# Fitting a nanobody to a cysteine peptidase inhibitor

A tryptophan, perched on a loop beside a proline, is the landmark of our site. It belongs to the target, the inhibitor of cysteine peptidase from Hazenella coriacea. Every structure and outcome here is a computed prediction, with no assay behind it.

Target sequence: MEEPNEEKIFKLSNKLSPITKVDFTMLILNQTDHGKTIQLKLQDRIQLKLTENPSTGYTWLEEITPRIDIVKLEHEEIVPNHSTSGGQSTHQWIFQAVKPGRKMLRFVYQRPWVKSVTGQENVFEISIVITNR

Starting nanobody: QVQLVESGGGSVQAGGSLRLSCAASGVTSRLIMMGWFRQAPGKQREFVAAIRVSTGYPYYADSVKGRFTITRDNAKNTMYLQMDSLKPEDTAVYYCNALVRDPNYRRESYWGQGTQVTVSS

Predicted structure:
């Protein structure tokens, strides 16, 4: 793409490629997306951002799902939201759509060894629907 | 079969330090978190510290924050608890816990046998 002849190659590539030159989508989600159904094509990704306060001992835990999954976890990290360490943080996951199908992703905000937290404010859920491109 | 083996417990004077280790073996499922709990005589088992395996992020009970440090060696599936500025109130049996993702849908906890920590005045 940086060479003089790349304009011709790019045009041929485009000519062949509205279907084969796929822009894979990254959808960015947060707490306000709770309860939504998310439509993805194969290879699309979601980045889920949920707020947590690690100094309280609470964290987001994914509810365990069957081994074979239509999404693949590519990345997980916890990033401070403020200038001071130990303050409020953002827990981030990147999931990639790898198989057609439908699945609910469900996360519970709890202290890790306390069983079950009642109340809806401690749950995040989305439905993922994945189709072929 | 997941097995957890604690070591490093013992007796120390107030203000002293101890370092606990917990070695995990037989982990065939995804290991989510490792952590430490403690139980003093006549009290309920309470949370002390934990570390999230995927990120290395530490969690601490308020009573130990700033005094205890949890770390993990990924290569050995071994977790450490550095306990500084120990107080008599820290006297307890310390238990290692591993939280694993069960391939059949559930998170499961596994516990070690416990190691005694005694802090005298």
């Amino acid at each position: 793409m940086e060479e003089p002849n790349e304009e011709k190659i790019f045009k041929l590539s485009n000519k062949l490629s509205p279907i084969t030159k796929v822009d894979f989508t990254m959808l960015i989600l947060n707490q306000t997306d709770h309860g939504k159904t998310i439509q993805l094509k194969l290879q699309d990704r979601i980045q889920l951002k949920l707020t947590e306060n690690p100094s309280t001992g609470y964290t987001w835990l994914e509810e365990i799902t069957p081994r074979i999954d239509i999404v693949k976890l590519e990345h997980e990290e916890i990033v401070p939201n403020h200038s001071t360490s130990g303050g409020q943080s953002t827990h981030q996951w990147i999931f990639q759509a790898v198989k057609p199908g439908r699945k609910m992703l469900r996360f519970v905000y709890q202290r890790p060894w306390v069983k079950s937290v009642t109340g809806q404010e401690n749950v995040f859920e989305i439905s993922i629907v994945i189709t072929n491109r | 079969q997941v097995q957890l083996v604690e070591s490093g417990g013992g007796s120390v004077q107030a203000g002293g330090s101890l370092r606990l280790s917990c070695a995990a073996s037989g982990v065939t499922s995804r290991l989510i978190m490792m952590g430490w709990f403690r139980q003093a005589p006549g009290k309920q088992r309470e949370f002390v510290a934990a570390i999230r395996v995927s990120t290395g992020y530490p969690y601490y009970a308020d009573s130990v924050k700033g005094r205890f440090t949890i770390t993990r060696d990924n290569a050995k599936n071994t977790m450490y608890l550095q306990m500084d500025s120990l107080k008599p109130e820290d006297t307890a049996v310390y238990y290692c816990n591993a939280l694993v993702r069960d391939p059949n849908y559930r998170r499961e906890s596994y516990w070690g046998q416990g190691t005694q920590v005694t802090v005298s005045s």

Numbering is sequential along each chain, following no antibody scheme. Mutations are always in the binder, and the residues they contact are always the target's.

At the start, the binder's framework residues Phe37 and Phe47 rest against that tryptophan, Trp113, while its Met33 and Leu99 cover the neighbouring Pro112. The CDR2 loop faces target strands carrying Thr59, Glu76 and Ile78, and CDR3 reaches toward Leu61 and Ile64. Each trial mutates the best design so far, which we call the incumbent.

## Trial 1

Problem: Binder Arg52 forms a salt bridge with target Glu76, hydrogen-bonds to Thr59 and the Trp60 backbone, and touches His91. Binder Tyr59 lies against Pro54 and Thr59, hydrogen-bonding to the latter. What do Arg52Ser and Tyr59Val do?

Solution: The pair is expected to hurt greatly, and the incumbent stays. No reliable binding pose emerges. Both replacements are probably too short to reach the old partners.

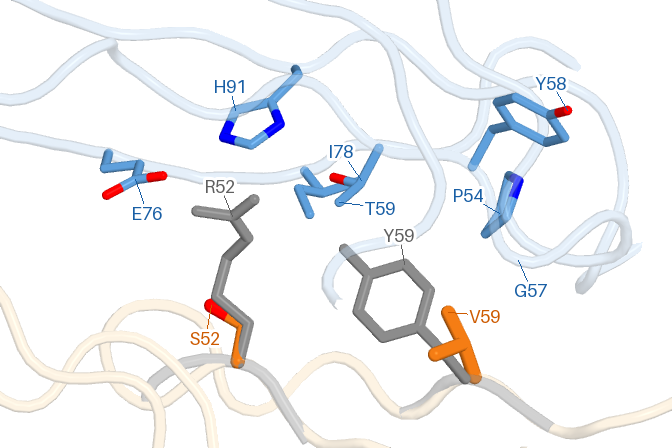
Arg52Ser and Tyr59Val laid onto the earlier pose near Pro54, Thr59 and Glu76, with old side chains gray, new ones orange and target residues blue. The close-ups each come from a single predicted structure, whose polar contacts are dashed; the discussion ignores those that don't recur across predictions.

## Trial 2

Problem: Binder Arg101 leans on target Ile64, and Ser109 grazes Trp113. How do Arg101Gly and Ser109Arg fare?

Solution: The variant roughly ties in silico and is set aside. Gly101 has no lasting contact, while Arg109 meets Trp113 and hydrogen-bonds to the Pro112 backbone. A gain may be cancelling a loss.

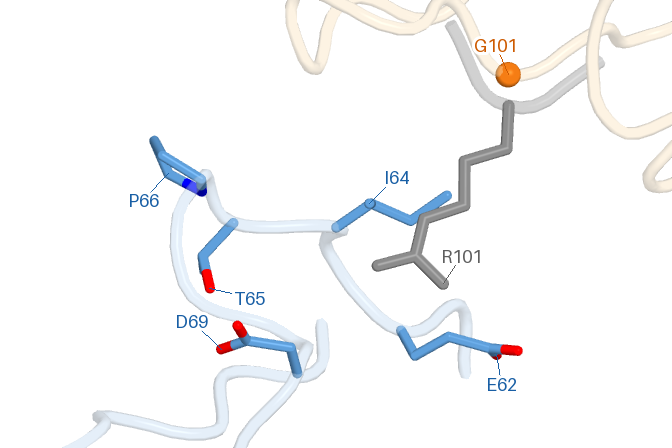
Arg101Gly near target Glu62, Ile64 and Pro66.

## Trial 3

Problem: Binder Met33 covers target Pro112, and Tyr105 rests on Thr65 and Pro66. What follows from Met33Lys with Tyr105Phe?

Solution: This design badly underperforms the incumbent in silico and cannot be placed with confidence. Burying a charged lysine against proline could be costly, though this trial alone cannot separate the mutations.

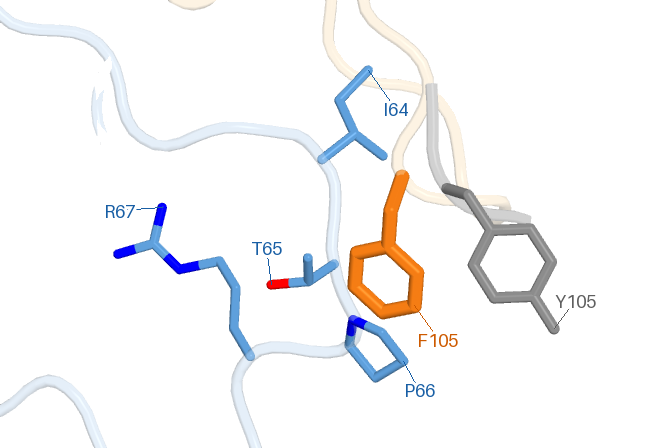
Tyr105Phe beside target Ile64, Thr65 and Pro66.

## Trial 4

Problem: Now pair Tyr105Phe with Arg106His. The tyrosine contacts target Thr65 and Pro66, and the arginine just brushes Ile64. What do you expect?

Solution: The prediction hardly moves, so the incumbent remains. Phe105 lies on Ile64 and Pro66, and His106 finds no regular partner. Since phenylalanine seems tolerated, suspicion for the previous result falls on Met33Lys.

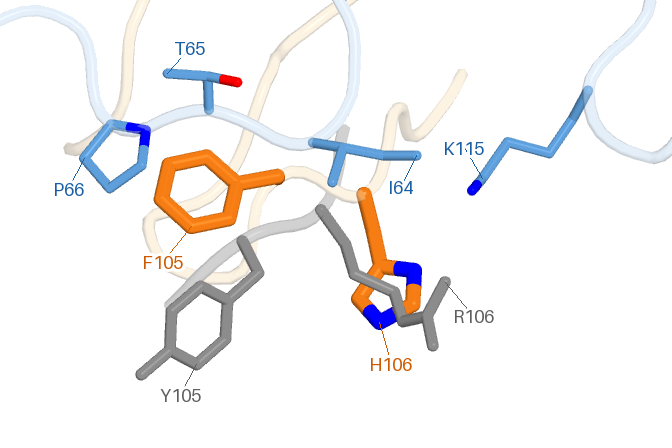
Tyr105Phe and Arg106His with target Ile64, Pro66 and Lys115.

## Trial 5

Problem: Binder Ile32 skims target Leu61, while Tyr57 sits against Pro54 and Ile78. Where do Ile32Val and Tyr57Gln leave us?

Solution: About level in silico, and neither is kept. Val32 makes no stable contact, but Gln57 retains both partners, suggesting that a ring is optional there. Elsewhere, binder Thr55 gains Ile78 and Tyr105 loses Pro66.

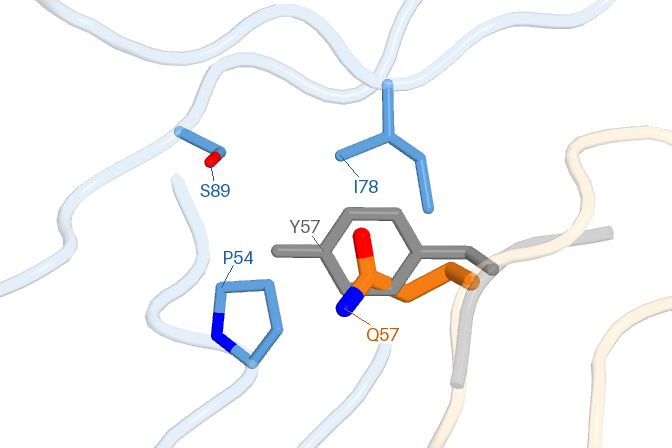
Tyr57Gln near target Pro54, Ile78 and Ser89.

## Trial 6

Problem: Take Met33Val and Tyr57Leu. The methionine touches target Pro112, the tyrosine Pro54 and Ile78. How do branched aliphatic side chains compare?

Solution: They are expected to hurt and are dropped. The pose is too uncertain to read contacts from. Both replacements are nonpolar, so reach or shape may be the difficulty.

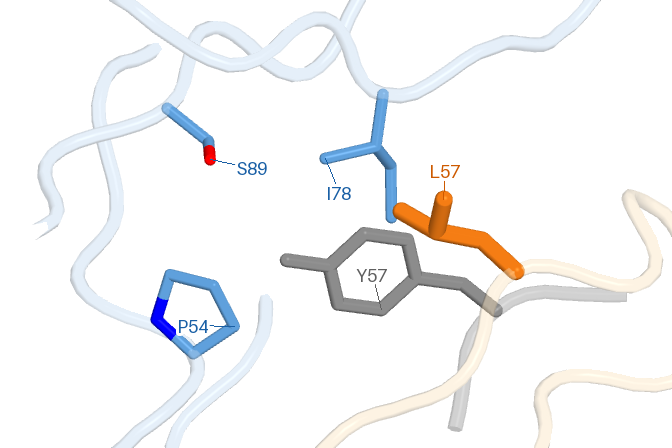
Tyr57Leu near target Pro54, Ile78 and Ser89.

## Trial 7

Problem: Binder Ser54 hydrogen-bonds to target Glu76, and Tyr57 meets Pro54 and Ile78. What about Ser54Lys with Tyr57Leu?

Solution: The combination underperforms the incumbent in silico, without a trustworthy pose. Lysine complements glutamate in charge but may be too long for serine's place. Leucine, shared with the previous trial, could equally be responsible.

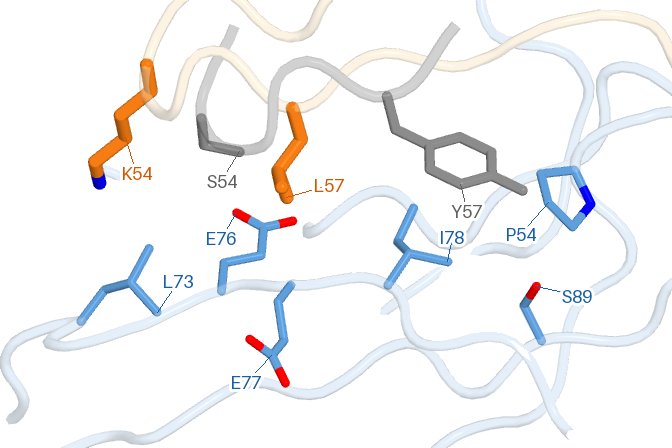
Ser54Lys and Tyr57Leu with target Pro54, Glu76 and Ile78.

## Trial 8

Problem: Binder Tyr105 lies on target Thr65 and Pro66, while Ser109 scarcely reaches Trp113. What happens with Tyr105Gly and Ser109Asn?

Solution: The pair is expected to help, and both mutations enter the incumbent. Gly105 only grazes Ile64, but Asn109 settles against Trp113 and hydrogen-bonds to the Pro112 backbone. Its amide plausibly reaches where serine cannot, although glycine's flexibility may also contribute.

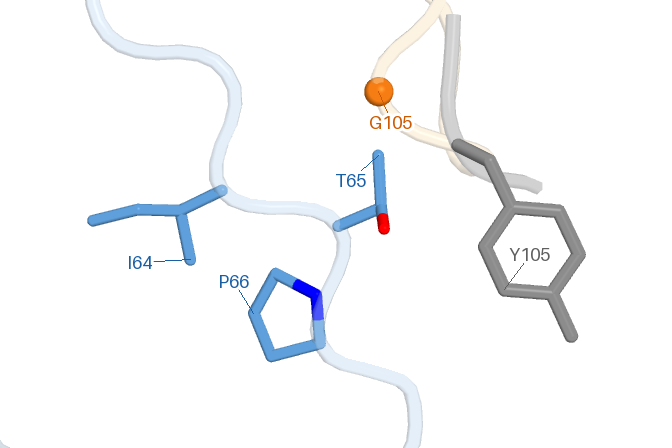
Tyr105Gly beside target Ile64, Thr65 and Pro66.

## Trial 9

Problem: Binder Arg52 and Ser54 both engage target Glu76, and the arginine also bonds to Thr59 and Trp60. What do you predict for Arg52Thr and Ser54His?

Solution: They underperform by a wide margin in silico and are discarded. No dependable pose is found. Threonine lacks arginine's length and charge, so the polar network probably comes apart.

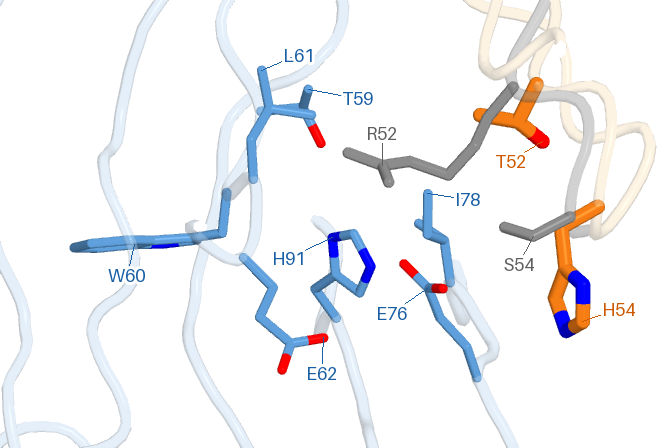
Arg52Thr and Ser54His with target Thr59, Trp60 and Glu76.

## Trial 10

Problem: In the incumbent, Tyr59 hydrogen-bonds to target Glu52 and Thr59 and rests on Pro54 and Thr59. Binder Arg101 bonds to the Glu62 backbone. How do Tyr59Arg and Arg101Lys compare?

Solution: They are expected to hurt, so the incumbent stands. Arg59 forms a salt bridge with Glu52, touches Pro54, and bonds to Thr59 and the Tyr58 backbone. Lys101 contacts Ile64 but misses Glu62. Perhaps the new polar contacts cannot repay the lost ring and Glu62 bond.

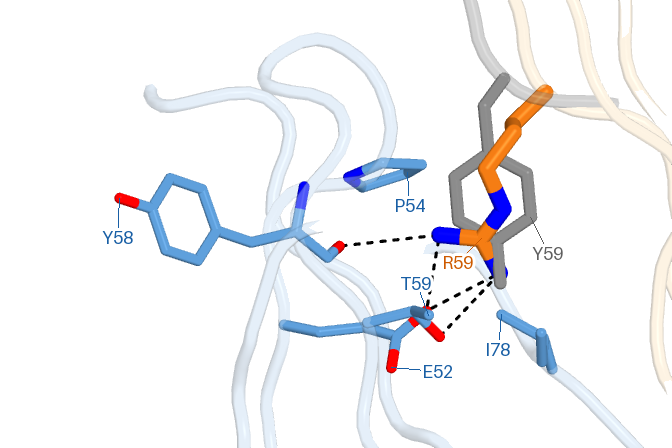
Tyr59Arg among target Glu52, Pro54, Tyr58 and Thr59.

## Trial 11

Problem: Binder Gly105 brushes target Ile64, and Asn109 engages Trp113 and the Pro112 backbone. What comes of Gly105Ser and Asn109Val?

Solution: In silico, the variant underperforms and is left behind. Ser105 lightly touches Ile64, Thr65 and Pro66, while Val109 loses both of asparagine's contacts. Valine's side chain cannot hydrogen-bond, which is a likely cause.

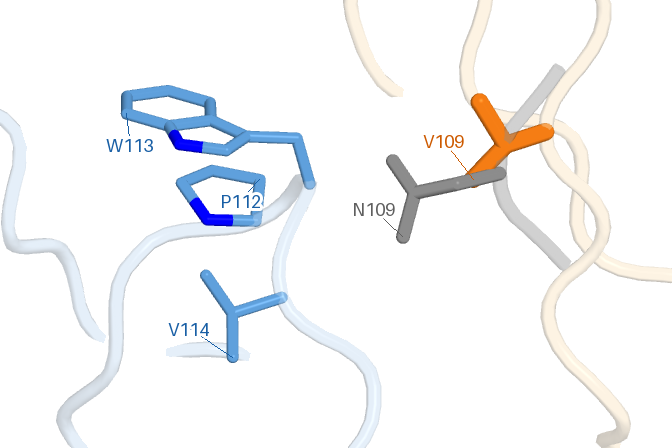
Asn109Val near target Pro112, Trp113 and Val114.

## Trial 12

Problem: Binder Thr55 touches target Glu76, and Leu99 sits against Leu61 and Pro112. What is the effect of Thr55Val with Leu99Phe?

Solution: This design outperforms the incumbent in silico and replaces it. Val55 keeps Glu76 and adds Ile78, and Phe99 retains leucine's partners. Binder Arg52 also gains Ile78, while Arg107 leaves Leu61. Fuller coverage of nonpolar surface may explain the gain, but neither mutation can claim it alone.

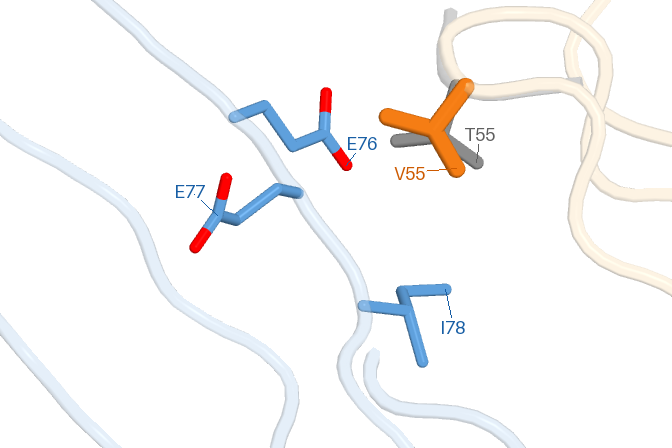
Thr55Val beside target Glu76, Glu77 and Ile78.

## Trial 13

Problem: Binder Ile32 grazes target Leu61, and Phe99 covers Leu61 and Pro112. Suppose we make Ile32Tyr and Phe99Tyr. What then?

Solution: The two tyrosines are expected to hurt severely, and neither stays. Tyr32 contacts Leu61 and Glu62, hydrogen-bonding to the latter's side chain and backbone. Tyr99 keeps the same partners, and binder Arg52 loses Ile78. These contacts hardly explain so large a drop, though crowding or a buried hydroxyl might.

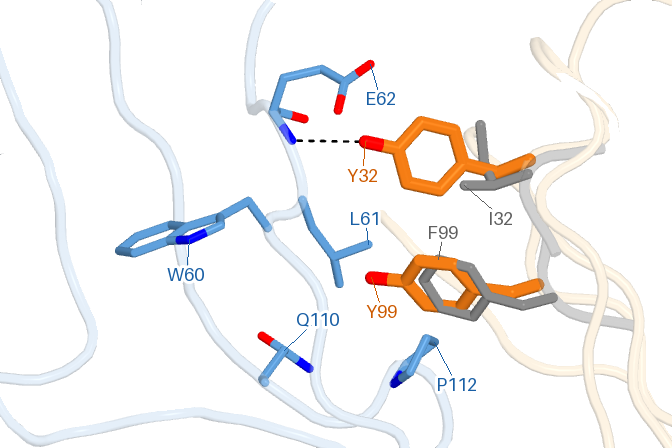
Ile32Tyr and Phe99Tyr with target Leu61, Glu62 and Pro112.

## Trial 14

Problem: Binder Tyr57 now touches target Pro54, Ile78, Pro80 and Ser89, with a hydrogen bond to the serine. Binder Arg107 skims Gln110, Arg111, Pro112, Val114 and Ser116. How do Tyr57Phe and Arg107Asn fare?

Solution: Together they are expected to help, giving a new incumbent. Phe57 keeps both prolines and Ile78 but gives up Ser89, and Asn107 has no persistent contact. No added contact accounts for the gain. The nonpolar patch may prefer a plain ring, or removing a loosely placed charge may matter.

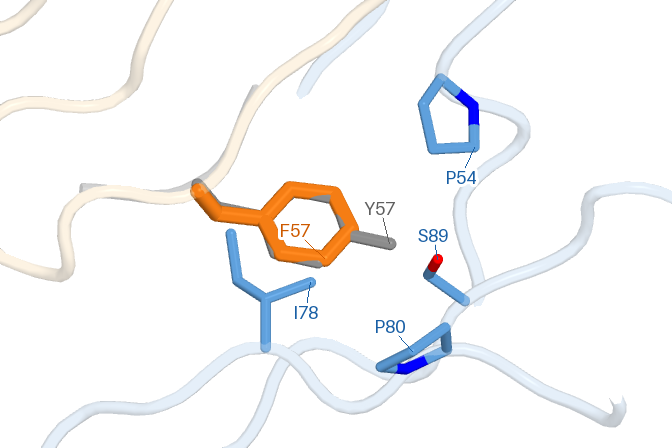
Tyr57Phe among target Pro54, Ile78, Pro80 and Ser89.

## Trial 15

Problem: Neither Asn104 nor Glu108 of the binder contacts the target consistently. What do Asn104Arg and Glu108Asp bring?

Solution: The computed result is essentially unchanged, and we keep the incumbent. The new side chains also find no firm partner, which presumably explains why.

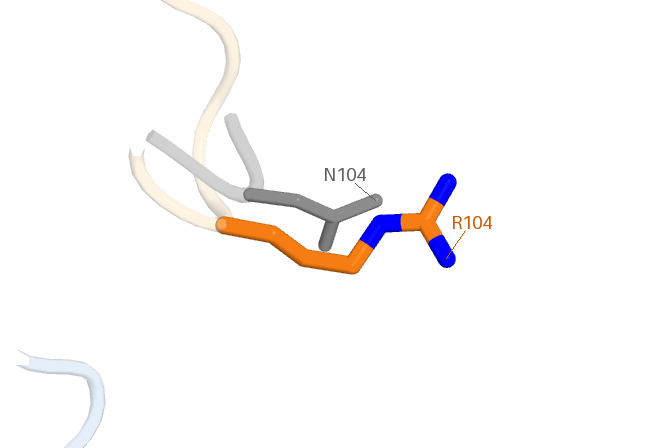
Asn104Arg, with no target residue near enough to draw.

## Trial 16

Problem: Binder Met33 touches target Thr59 and Pro112. Binder Arg52 bonds to Thr59, Trp60 and Glu76 and leans on Ile78. What would Met33Ser and Arg52Met do?

Solution: The variant heavily underperforms the incumbent in silico. It adopts a different pose, with Ser33 on Pro112 and Met52 against Gly57, Thr59, Pro112 and Trp113. Methionine is long but cannot reproduce arginine's polar bonds, which probably help orient the binder.

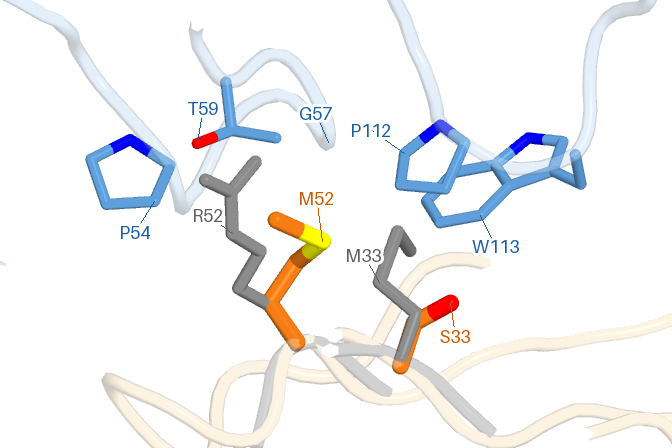
Met33Ser and Arg52Met near target Thr59, Pro112 and Trp113, with the old binder laid onto the new pose.

## Trial 17

Problem: Binder Tyr59 hydrogen-bonds to target Glu52 and Thr59 while lying against Pro54, Thr59 and Ile78. Binder Asn97 just reaches Trp113. How should Tyr59Phe and Asn97Tyr turn out?

Solution: We keep the incumbent, because this pair is expected to hurt. Phe59 preserves the packing but loses both hydrogen bonds, and binder Met33 loses Thr59. Tyr97 rests on Trp113 and bonds to its backbone. The missing hydroxyl is a plausible cause, though the bulk of Tyr97 is another.

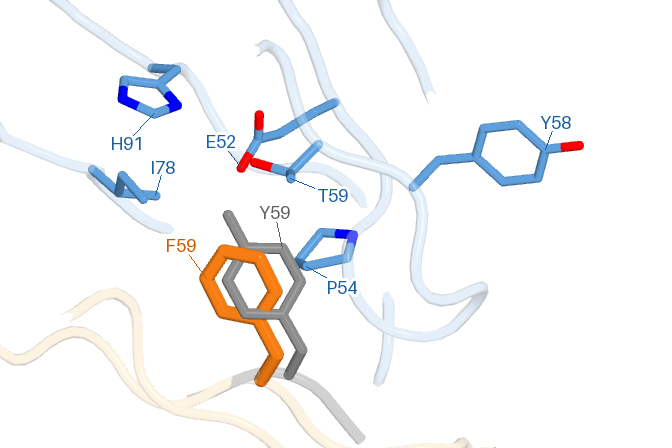
Tyr59Phe among target Glu52, Pro54, Thr59 and Ile78.

## Trial 18

Problem: Binder Ser54 hydrogen-bonds to target Glu76, while Arg101 bonds to the Glu62 backbone and touches Ile64. What about Ser54Asn and Arg101Pro?

Solution: They underperform in silico and are not adopted. Asn54 holds no contact, Pro101 keeps only Ile64, and binder Arg52 loses Ile78. The lost hydrogen bonds probably matter, and proline may also constrain the loop.

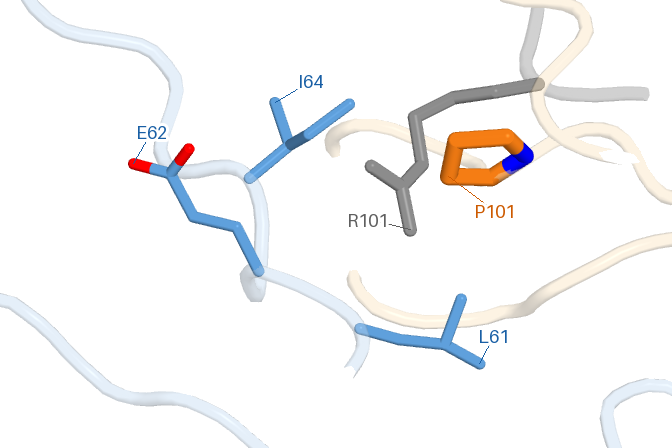
Arg101Pro near target Leu61, Glu62 and Ile64.

## What this target wants

The best design is the incumbent from trial 14, carrying Thr55Val, Tyr57Phe, Leu99Phe, Tyr105Gly, Arg107Asn and Ser109Asn. It far outperforms the starting nanobody in silico, although its interface is predicted with only moderate confidence.

Final nanobody: QVQLVESGGGSVQAGGSLRLSCAASGVTSRLIMMGWFRQAPGKQREFVAAIRVSVGFPYYADSVKGRFTITRDNAKNTMYLQMDSLKPEDTAVYYCNAFVRDPNGRNENYWGQGTQVTVSS

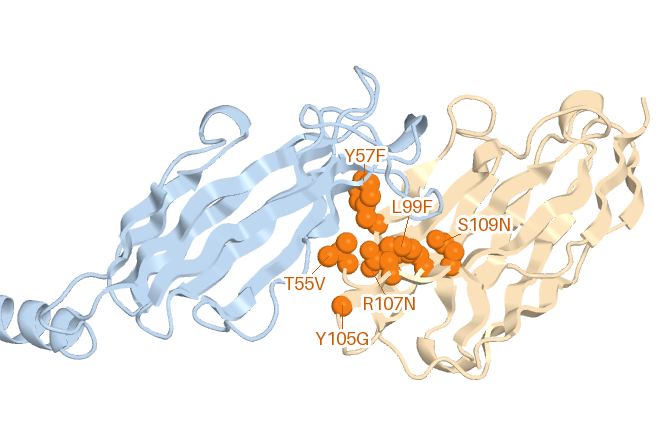
The final complex, with the target pale blue, the binder pale orange and side chains that differ from the start as orange spheres.

The mutations came in pairs, so preferences at single positions are inferences. The predictions favor a polar core in CDR2: arginine at binder position 52 for target Glu76, Thr59 and Trp60, a small serine at 54 for Glu76, and tyrosine at 59 for Glu52 and Thr59.

Around that core they favor nonpolar side chains. Binder Val55 and Phe57 cover the patch around target Ile78, while binder Met33 and Phe99 meet Pro112. The framework's Phe37, Phe47 and Trp111, never varied here, surround target Trp113.

In CDR3, the predictions favor side chains that hydrogen-bond to the target's backbone, with Asn109 reaching Pro112 and probably Arg101 reaching Glu62. Binder positions 104 to 108 appear to carry little of the interface.

They argue most strongly against replacing binder Arg52, since every such variant falls far behind. They also discourage a charged or shorter residue at 33, larger ones at 54, leucine at 57, valine at 109, and tyrosines together at 32 and 99. Extra contacts alone do not ensure better predicted binding, so ask of every mutation what it gives up.